# Designing an antibody against a charged loop of a DUF1425 protein

This site on the DUF1425 domain-containing protein from Opitutae posed a problem of mixed chemistry. Acidic and basic side chains lay close together among small nonpolar residues, so an antibody Fv had to accommodate both charges with little hydrophobic surface to bury. Every structure and binding effect described here was predicted by computation, not measured.

Target sequence: MKPNLWLILLASAALAGCATPFRAPEDVSHIKLDTADSRLVRVEKVWLEGKQGHLAVRGYVLKRLNNDDTSGTHLDVTLFDADGRVLRSTVEHFEPRRIPPRFRRPHSASYRVMLDPLPVGTVRIEVRAHEGHHF

Starting Fv: VH: QVQLVQSGAEVKKPGASVKVSCKASGYTDTDRGIHWVRQAPGQGLEWMGYIVPGNGYTKYNEKFKGKATMTSDTSASTAYMELSSLRSDDTAVYYCARASPSRGGYFAYWGQGTTVTVSS VL: DIVMTQSPSTLSASVGDRVTITCKASQSISNDLAWYQQKPGKAPKLLISDASSLQSGVPSRFSGSGSGTEFTLTISSLQPDDFATYFCQQYYGIDKTFGQGTKLEIK

Backbone model:
């Protein structure tokens, strides 16, 4: 059990006052969420968010080194089945693309990636930060 | 090396249940499925489903829903399959199987098989 | 489910023969097909993955070909050790399915 996922759900308590269509649906509670940092960016938080059959993976990213330019960094979002096979892979972006130095506010970027339709058999989602071009 | 070692042969009466074990060594990835495959005497191979040990997620072949229950104990590196309400046509060899760490979908590693015989 | 149909069900051949076993899928499975050999009382042994990739330690007389819906396993010069039952298996879907098997018998 990941304590960050529990803390994220509790941090959504402000949304609980709104009778939360945004909490993760029960039928996806088995999906493991993994992150991988790049040299320039840390993928800090990740969670699933659902609303009436619309599922998204969301989270935040932080700059790792204060003076690096993050505008060329993107996120590879990959869905895996139980055999480790790739069911879907997409290139995604966080906003702002140029993350400010960490002593400025606000100093994180966020991402929201729609997963619809979710491939049958998805058991793991990885959000991997990556510098470089995809050909 | 990767090994899957299964529990020994079982003889059961109709209506009983049986729990077959599969101990894995040399392959510690709990995010990958341990699959179960059935082979009735003189018959082909039937995929029964898998369990992902790390989170307990199971996927069953529809044919075996209600018959088979798959569980795991990650601290013991062991997967289990329980067959309930045994009938004579549950007589078969039951294999556990696993994909290689680098490629998935096909089964590079197989247990030795567990013969379950259901007879009155 | 993706249905895998093997032919022939039984094949009689002599040592030295070239033999071919066919596997048809009910829909395209790209190259997500494996071949197994099974001898009586033993677990299946993986021979070929990805339709044509020979597994380490498998003799080079075994080869696989095909993509989409039709696949073949070929043994170029049959040896005594090759008399066994052969299964194809698709892994395009989550639900794995096997062909019904081909028993290769000595003539």
């Amino acid at each position: 059990m990941k304590p960050n996922l529990w803390l994220i759900l509790l941090a959504s308590a402000a949304l609980a006052g709104c009778a939360t269509p945004f909490r993760a649906p029960e039928d996806v509670s088995h999906i493991k969420l993994d992150t991988a940092d790049s040299r320039l960016v840390r993928v800090e938080k990740v969670w699933l968010e659902g609303k009436q059959g619309h599922l998204a993976v969301r989270g935040y990213v932080l700059k790792r080194l204060n003076n690096d330019d993050t505008s060329g960094t993107h996120l590879d979002v990959t869905l895996f089945d139980a055999d480790g096979r790739v069911l879907r892979s997409t290139v995604e972006h966080f906003e702002p693309r140029r993350i400010p130095p960490r002593f400025r506010r606000p100093h994180s970027a966020s991402y929201r990636v729609m997963l619809d339709p979710l491939p049958v058999g998805t058991v793991r989602i990885e959000v991997r930060a990556h510098e470089g071009h995809h050909f | 090396q990767v090994q899957l070692v299964q529990s020994g042969a079982e003889v059961k009466k109709p209506g009983a249940s049986v729990k077959v074990s599969c101990k894995a060594s040399g392959y510690t990835d709990t995010d990958r499925g341990i699959h179960w495959v059935r082979q009735a005497p003189g018959q082909g191979l039937e995929w029964m489903g898998y369990i992902v040990p790390g989170n307990g997620y199971t996927k069953y072949n529809e044919k075996f829903k209600g018959k088979a229950t798959m569980t795991s104990d990650t601290s013991a590196s062991t997967a289990y399959m329980e067959l309930s309400s045994l009938r004579s046509d549950d007589t078969a060899v039951y294999y556990c199987a696993r994909a290689s760490p680098s490629r998935g979908g096909y089964f590079a590693y197989w247990g030795q098989g567990t013969t379950v015989t259901v007879s009155s | 489910d993706i249905v895998m149909t093997q032919s022939p069900s039984t094949l009689s051949a002599s040592v030295g023969d070239r033999v071919t076993i066919t596997c048809k899928a009910s829909q395209s499975i790209s190259n997500d097909l494996a071949w197994y050999q099974q001898k009586p009382g033993k677990a299946p042994k993986l021979l070929i993955s990805d339709a044509s990739s020979l597994q380490s330690g498998v003799p080079s007389r075994f080869s696989g070909s095909g993509s989409g819906t039709e696949f073949t396993l070929t043994i170029s010069s049959l040896q005594p050790d090759d008399f066994a039952t052969y299964f194809c298996q698709q892994y395009y879907g989550i639900d794995k399915t096997f062909g019904q098997g081909t028993k290769l018998e000595i003539k």

Numbering is sequential along each chain, without an antibody scheme. Each variant was compared with its parent, the best design up to that point.

## CDR-H1 and its neighbours

The first variant combined heavy-chain D31Y+G104H with light-chain D32Y. Heavy-chain Asp31 had formed a salt bridge with target Lys32, and heavy-chain Gly104 had grazed target Asp83 and Arg85. Light-chain Asp32 had paired with that arginine. The variant was predicted to bind more weakly and was dropped. No reliable pose emerged, so lost charge pairing was only a possible cause.

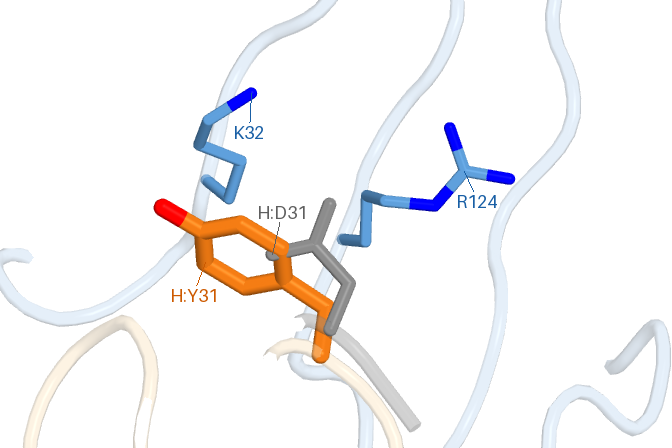
Heavy-chain D31Y near target Lys32 and Arg124, with the old side chain gray, the new one orange and target residues blue. Only one of the repeated predictions is pictured each time, with dashes for its possible hydrogen bonds; the text follows the consensus of the predictions, so the two can differ.

Heavy-chain G33A changed a glycine whose backbone hydrogen-bonded to that of target Ala82. The modelled interaction got stronger, and this variant became the parent. Alanine kept the bond and added packing against Ala82, although heavy-chain Arg32 lost contact with target Gly84. The methyl group probably filled a small gap without disturbing the backbone pairing.

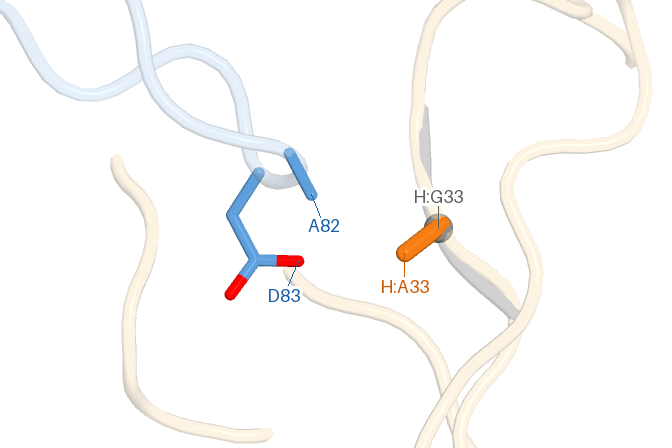
Heavy-chain G33A beside target Ala82 and Asp83.

## CDR-H2 and the light-chain edge

Heavy-chain N55V replaced a CDR-H2 asparagine that hydrogen-bonded to the backbone of target His30. Expected affinity stayed about the same, and the parent was retained. Valine only brushed target His30 and Lys32, while heavy-chain Arg32 and Val52 gained packing on target Gly84 and Ala82, respectively. The bond may have been worth little, or the packing may have offset its loss.

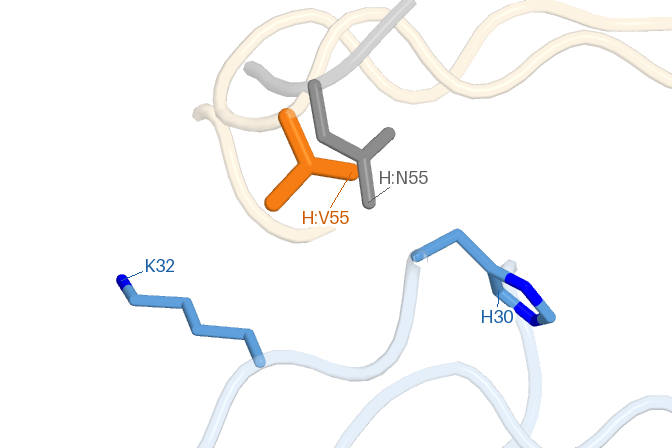
Heavy-chain N55V with target His30 and Lys32.

In heavy-chain Y50K+R103K, the tyrosine had rested against target Ala82, and the CDR-H3 arginine had scarcely reached target Asp83. By the model, this variant was far less likely to bind, and it was discarded. It could not be placed with confidence. Burying a charge where an aromatic ring had packed was a plausible cost, but the changes were not separated.

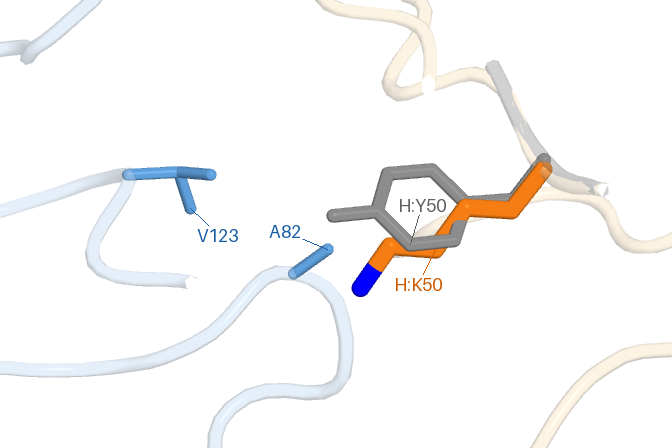
Heavy-chain Y50K laid onto the parent's pose, with target Ala82 and Val123.

Heavy-chain G54S came with light-chain D32R+Y91G. The glycine had made no lasting contact, whereas both light-chain residues had engaged target Arg85, Asp32 by a salt bridge and Tyr91 by a backbone hydrogen bond. The combination was predicted to bind more tightly, and all three changes were carried forward.

Light-chain Arg32 packed against target Arg85 despite their like charges, light-chain Gly91 made no steady contact, and heavy-chain Ser54 grazed target Lys32. Heavy-chain Asp31 lost its packing on that lysine but gained packing and a salt bridge with target Arg124. Arginines can stack their flat guanidinium groups, which may have helped, as may the new bridge. No single change could take the credit.

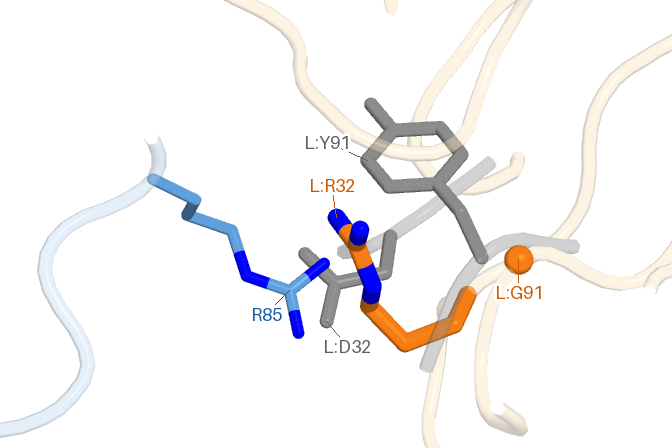
Light-chain D32R+Y91G around target Arg85.

Heavy-chain N55L was paired with light-chain I94L. The asparagine had bonded to the backbone of target His30, and the CDR-L3 isoleucine had covered target Val120 and Gly121. The modelled interaction was essentially unchanged, so neither change was kept. Heavy-chain Leu55 leaned on target Lys32, and light-chain Leu94 preserved the isoleucine's contacts, suggesting that both positions tolerated an aliphatic replacement.

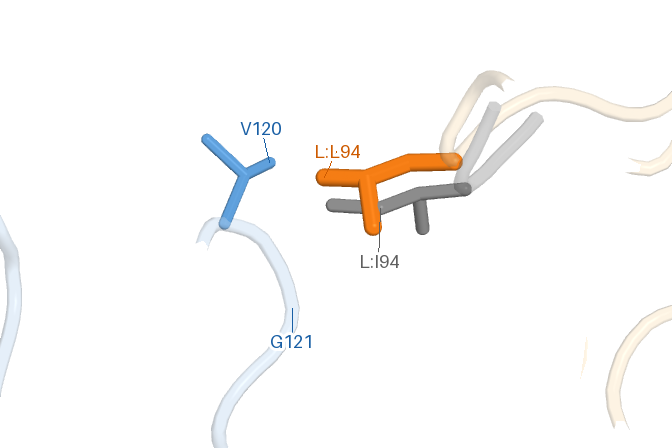
Light-chain I94L against target Val120 and Gly121.

## CDR-H3 and the adjoining heavy-chain loops

Heavy-chain H35Y+G105A altered residues that hydrogen-bonded to target Asp83, the histidine through its side chain and the glycine through its backbone. The pair was expected to reduce affinity and was set aside. Tyr35 still bonded to Asp83, but Ala105 only skimmed it and target Arg85, and heavy-chain Ala99 lost its packing on Asp83. Light-chain Gly91 gained a backbone bond to Arg85, while light-chain Lys96 bridged to Asp83 close to Arg85's like charge. The added bulk may have shifted the target loop into a poorer fit.

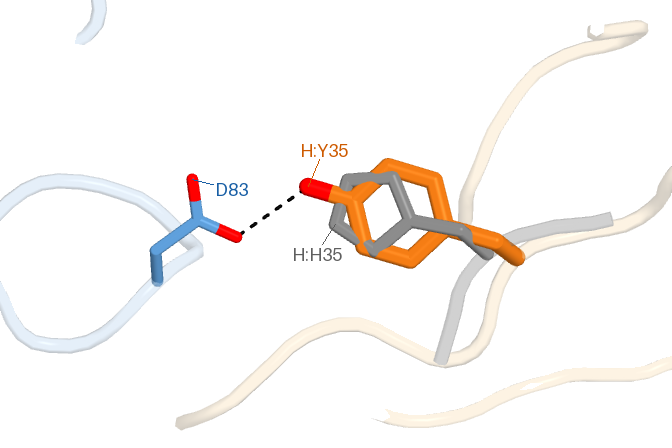
Heavy-chain H35Y beside target Asp83.

Heavy-chain N55V+R103S again removed the asparagine bonded to target His30, along with an arginine that had no stable contact in this parent. Tighter binding was predicted, and the variant became the parent. Val55 packed against target Lys32, Ser103 stayed clear of the target, and heavy-chain Gly105 lost its backbone bond to target Asp83. Since N55V alone had been neutral earlier, the gain might have reflected the removal of a positive charge, a better setting for valine in this parent, or both.

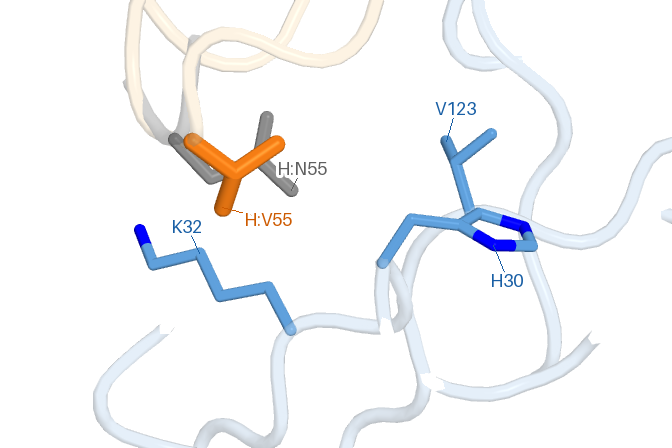
Heavy-chain N55V among target His30, Lys32 and Val123.

## The charged strands and the surface around target Ala82

Heavy-chain D31Y+S54I replaced the aspartate that bridged target Lys32 and Arg124 near target Asp34, and the serine that lightly touched Lys32. The modelled interaction got weaker, so the parent stood. Tyr31 hydrogen-bonded to Asp34 and packed against it and Arg124, while Ile54 remained marginal. These contacts apparently did not repay the lost salt bridges, though the isoleucine may also have carried a cost.

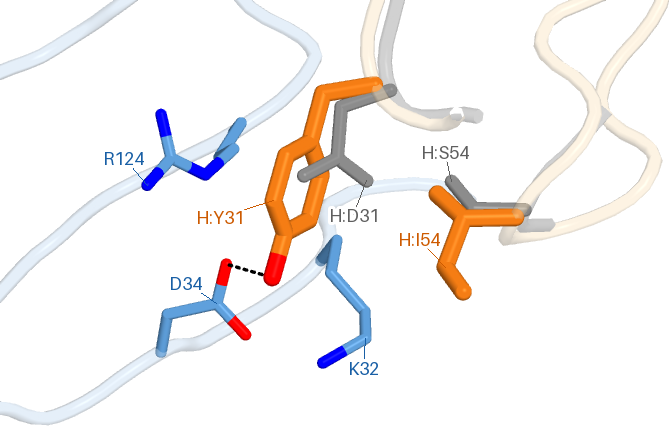
Heavy-chain D31Y+S54I with target Lys32, Asp34 and Arg124.

Heavy-chain A33K+Y50W changed two residues lying against target Ala82, with the alanine also bonded to its backbone. The variant was predicted to bind far more weakly and was not kept. No dependable pose was available to interpret, but two larger side chains could well have crowded this closely fitted spot.

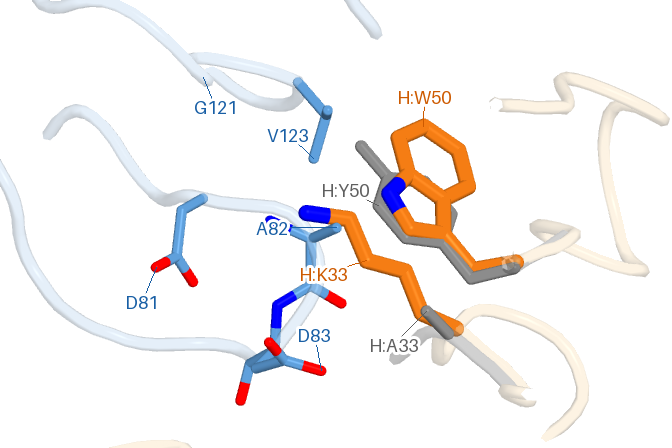
Heavy-chain A33K+Y50W laid onto the parent's pose, with target Asp81, Ala82, Asp83, Gly121 and Val123.

Heavy-chain Y50N and light-chain R32T replaced side chains that packed against target Ala82 and Arg85, respectively. Together they were expected to reduce affinity, and the parent remained. Each shorter residue hardly reached the old partner, although light-chain Asp50 gained a salt bridge with Arg85. Lost packing at either or both positions probably outweighed that bridge.

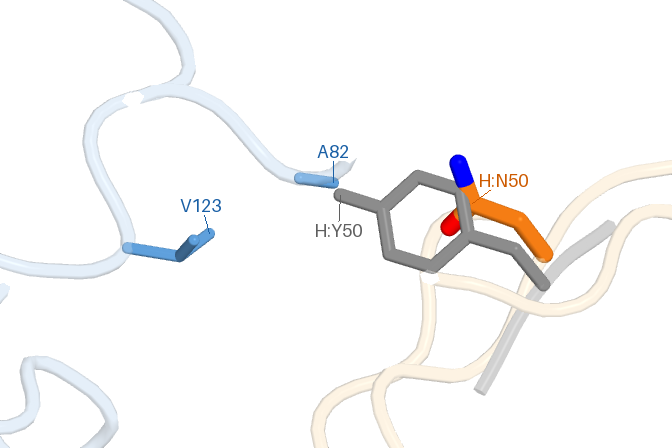
Heavy-chain Y50N near target Ala82 and Val123.

Heavy-chain D31L+Y50M exchanged the aspartate paired with target Lys32 and Arg124, and the tyrosine on target Ala82. Predicted affinity fell sharply, and both changes were dropped. Leucine packed against the same basic residues and methionine still met Ala82, but the salt bridges were gone. Nonpolar contact seemed a poor substitute for the charge, the ring or both.

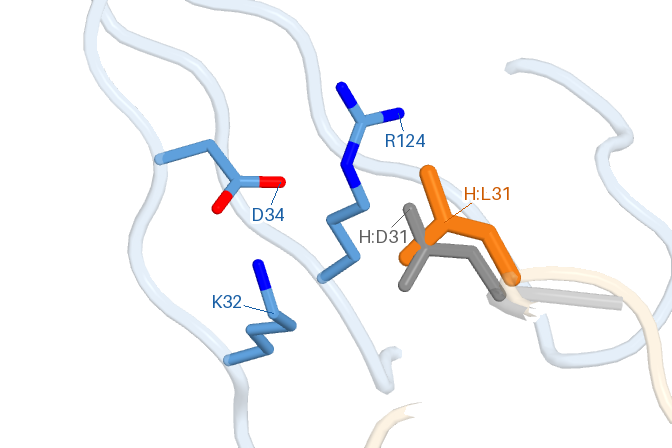
Heavy-chain D31L with target Lys32, Asp34 and Arg124.

## Around target Asp83

Heavy-chain R32G removed a side chain that lay against target Asp83 and hydrogen-bonded to its backbone. By the model, this change alone made binding far less likely, and it was rejected. Glycine made only glancing contact with target Ala82, Asp83 and Gly84. The arginine had probably secured that turn, and glycine may also have loosened CDR-H1.

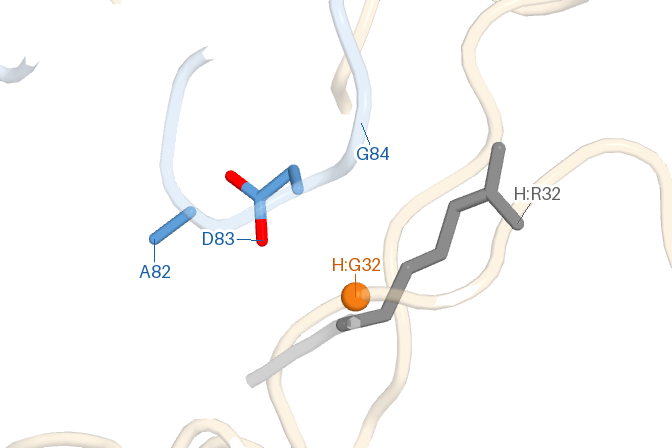
Heavy-chain R32G beside target Ala82, Asp83 and Gly84.

Heavy-chain R32E+G105Y reversed the charge of the same Asp83-binding arginine and enlarged a glycine that grazed that target residue. The modelled interaction became much weaker, leaving the parent in place. The pose was uncertain. Loss of the arginine could have sufficed, with repulsion from Asp83 or crowding by tyrosine as possible further costs.

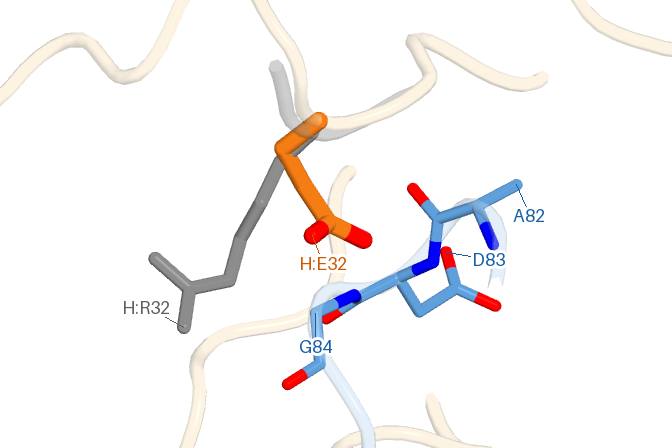
Heavy-chain R32E laid onto the parent's pose, with target Ala82, Asp83 and Gly84.

## CDR-L2, CDR-L1 and CDR-H1

Light-chain S53T changed a CDR-L2 serine with no persistent target contact. Predicted affinity was about level, and the change was not adopted. Threonine also stayed off the target, which likely explained the indifference.

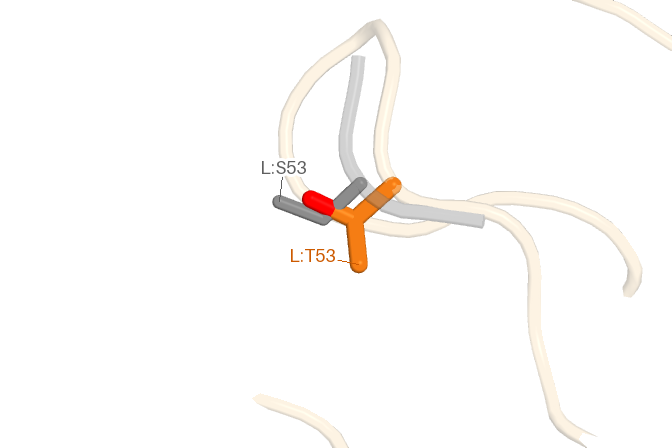
Light-chain S53T, with no target residue close enough to be drawn.

Heavy-chain A33W was combined with light-chain R32Y. The alanine had packed against and backbone-bonded to target Ala82, and the arginine had lain against target Arg85. The pair was expected to reduce affinity greatly and was discarded. No trustworthy pose resulted. Tryptophan was plausibly too large for the alanine's place, although a contribution from the tyrosine could not be excluded.

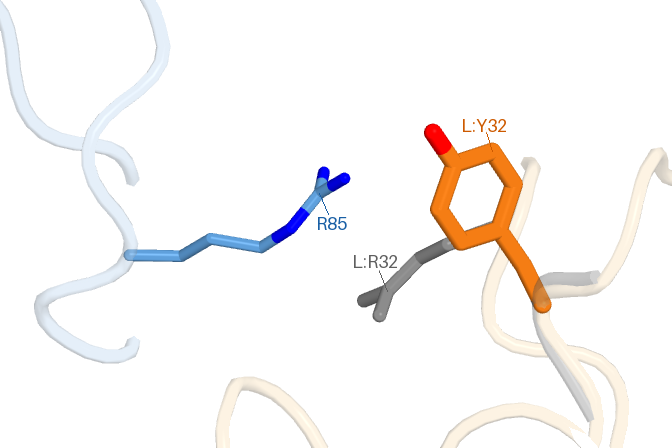
Light-chain R32Y laid onto the parent's pose, with target Arg85.

## The whole interface

The best design carried heavy-chain G33A+G54S+N55V+R103S and light-chain D32R+Y91G. It was predicted to bind far more tightly than the starting Fv, with moderate confidence in the modelled interface.

Final Fv: VH: QVQLVQSGAEVKKPGASVKVSCKASGYTDTDRAIHWVRQAPGQGLEWMGYIVPSVGYTKYNEKFKGKATMTSDTSASTAYMELSSLRSDDTAVYYCARASPSSGGYFAYWGQGTTVTVSS VL: DIVMTQSPSTLSASVGDRVTITCKASQSISNRLAWYQQKPGKAPKLLISDASSLQSGVPSRFSGSGSGTEFTLTISSLQPDDFATYFCQQGYGIDKTFGQGTKLEIK

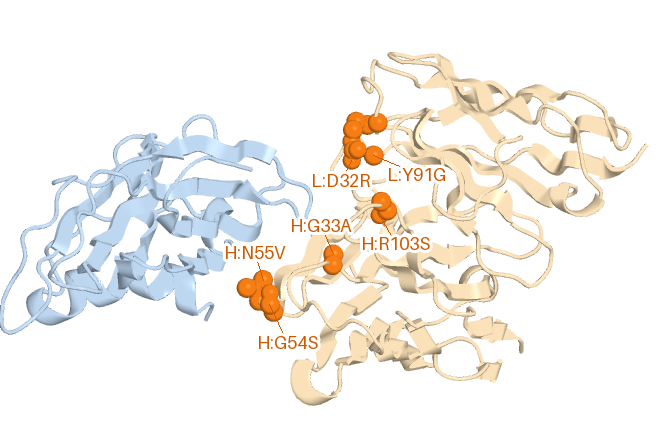
The final complex, with the target pale blue, the binder pale orange and side chains that differ from the start as orange spheres.

The predictions favored a close fit of CDR-H1 to the target's Ala82–Asp83 loop. The clearest evidence, from single changes, supported heavy-chain Arg32 against Asp83 and heavy-chain Ala33 against Ala82. Combined changes gave less direct support to an acidic heavy-chain residue 31 between target Lys32 and Arg124, to heavy-chain His35 bonded to Asp83, and to heavy-chain Tyr50 on Ala82.

At the edges, the favored design placed aliphatic side chains at heavy-chain 55, on target Lys32, and at light-chain 94, on target Val120 and Gly121. Light-chain Arg32 packed against target Arg85, so an opposite charge was not required there. Heavy-chain Val52, Tyr57 and Ala99 supplied further packing but were never varied.

The predictions disfavored removing heavy-chain Arg32, as well as every combination that neutralized heavy-chain Asp31, replaced heavy-chain Tyr50, put a large residue at heavy-chain 33 or enlarged the CDR-H3 glycines beside target Asp83.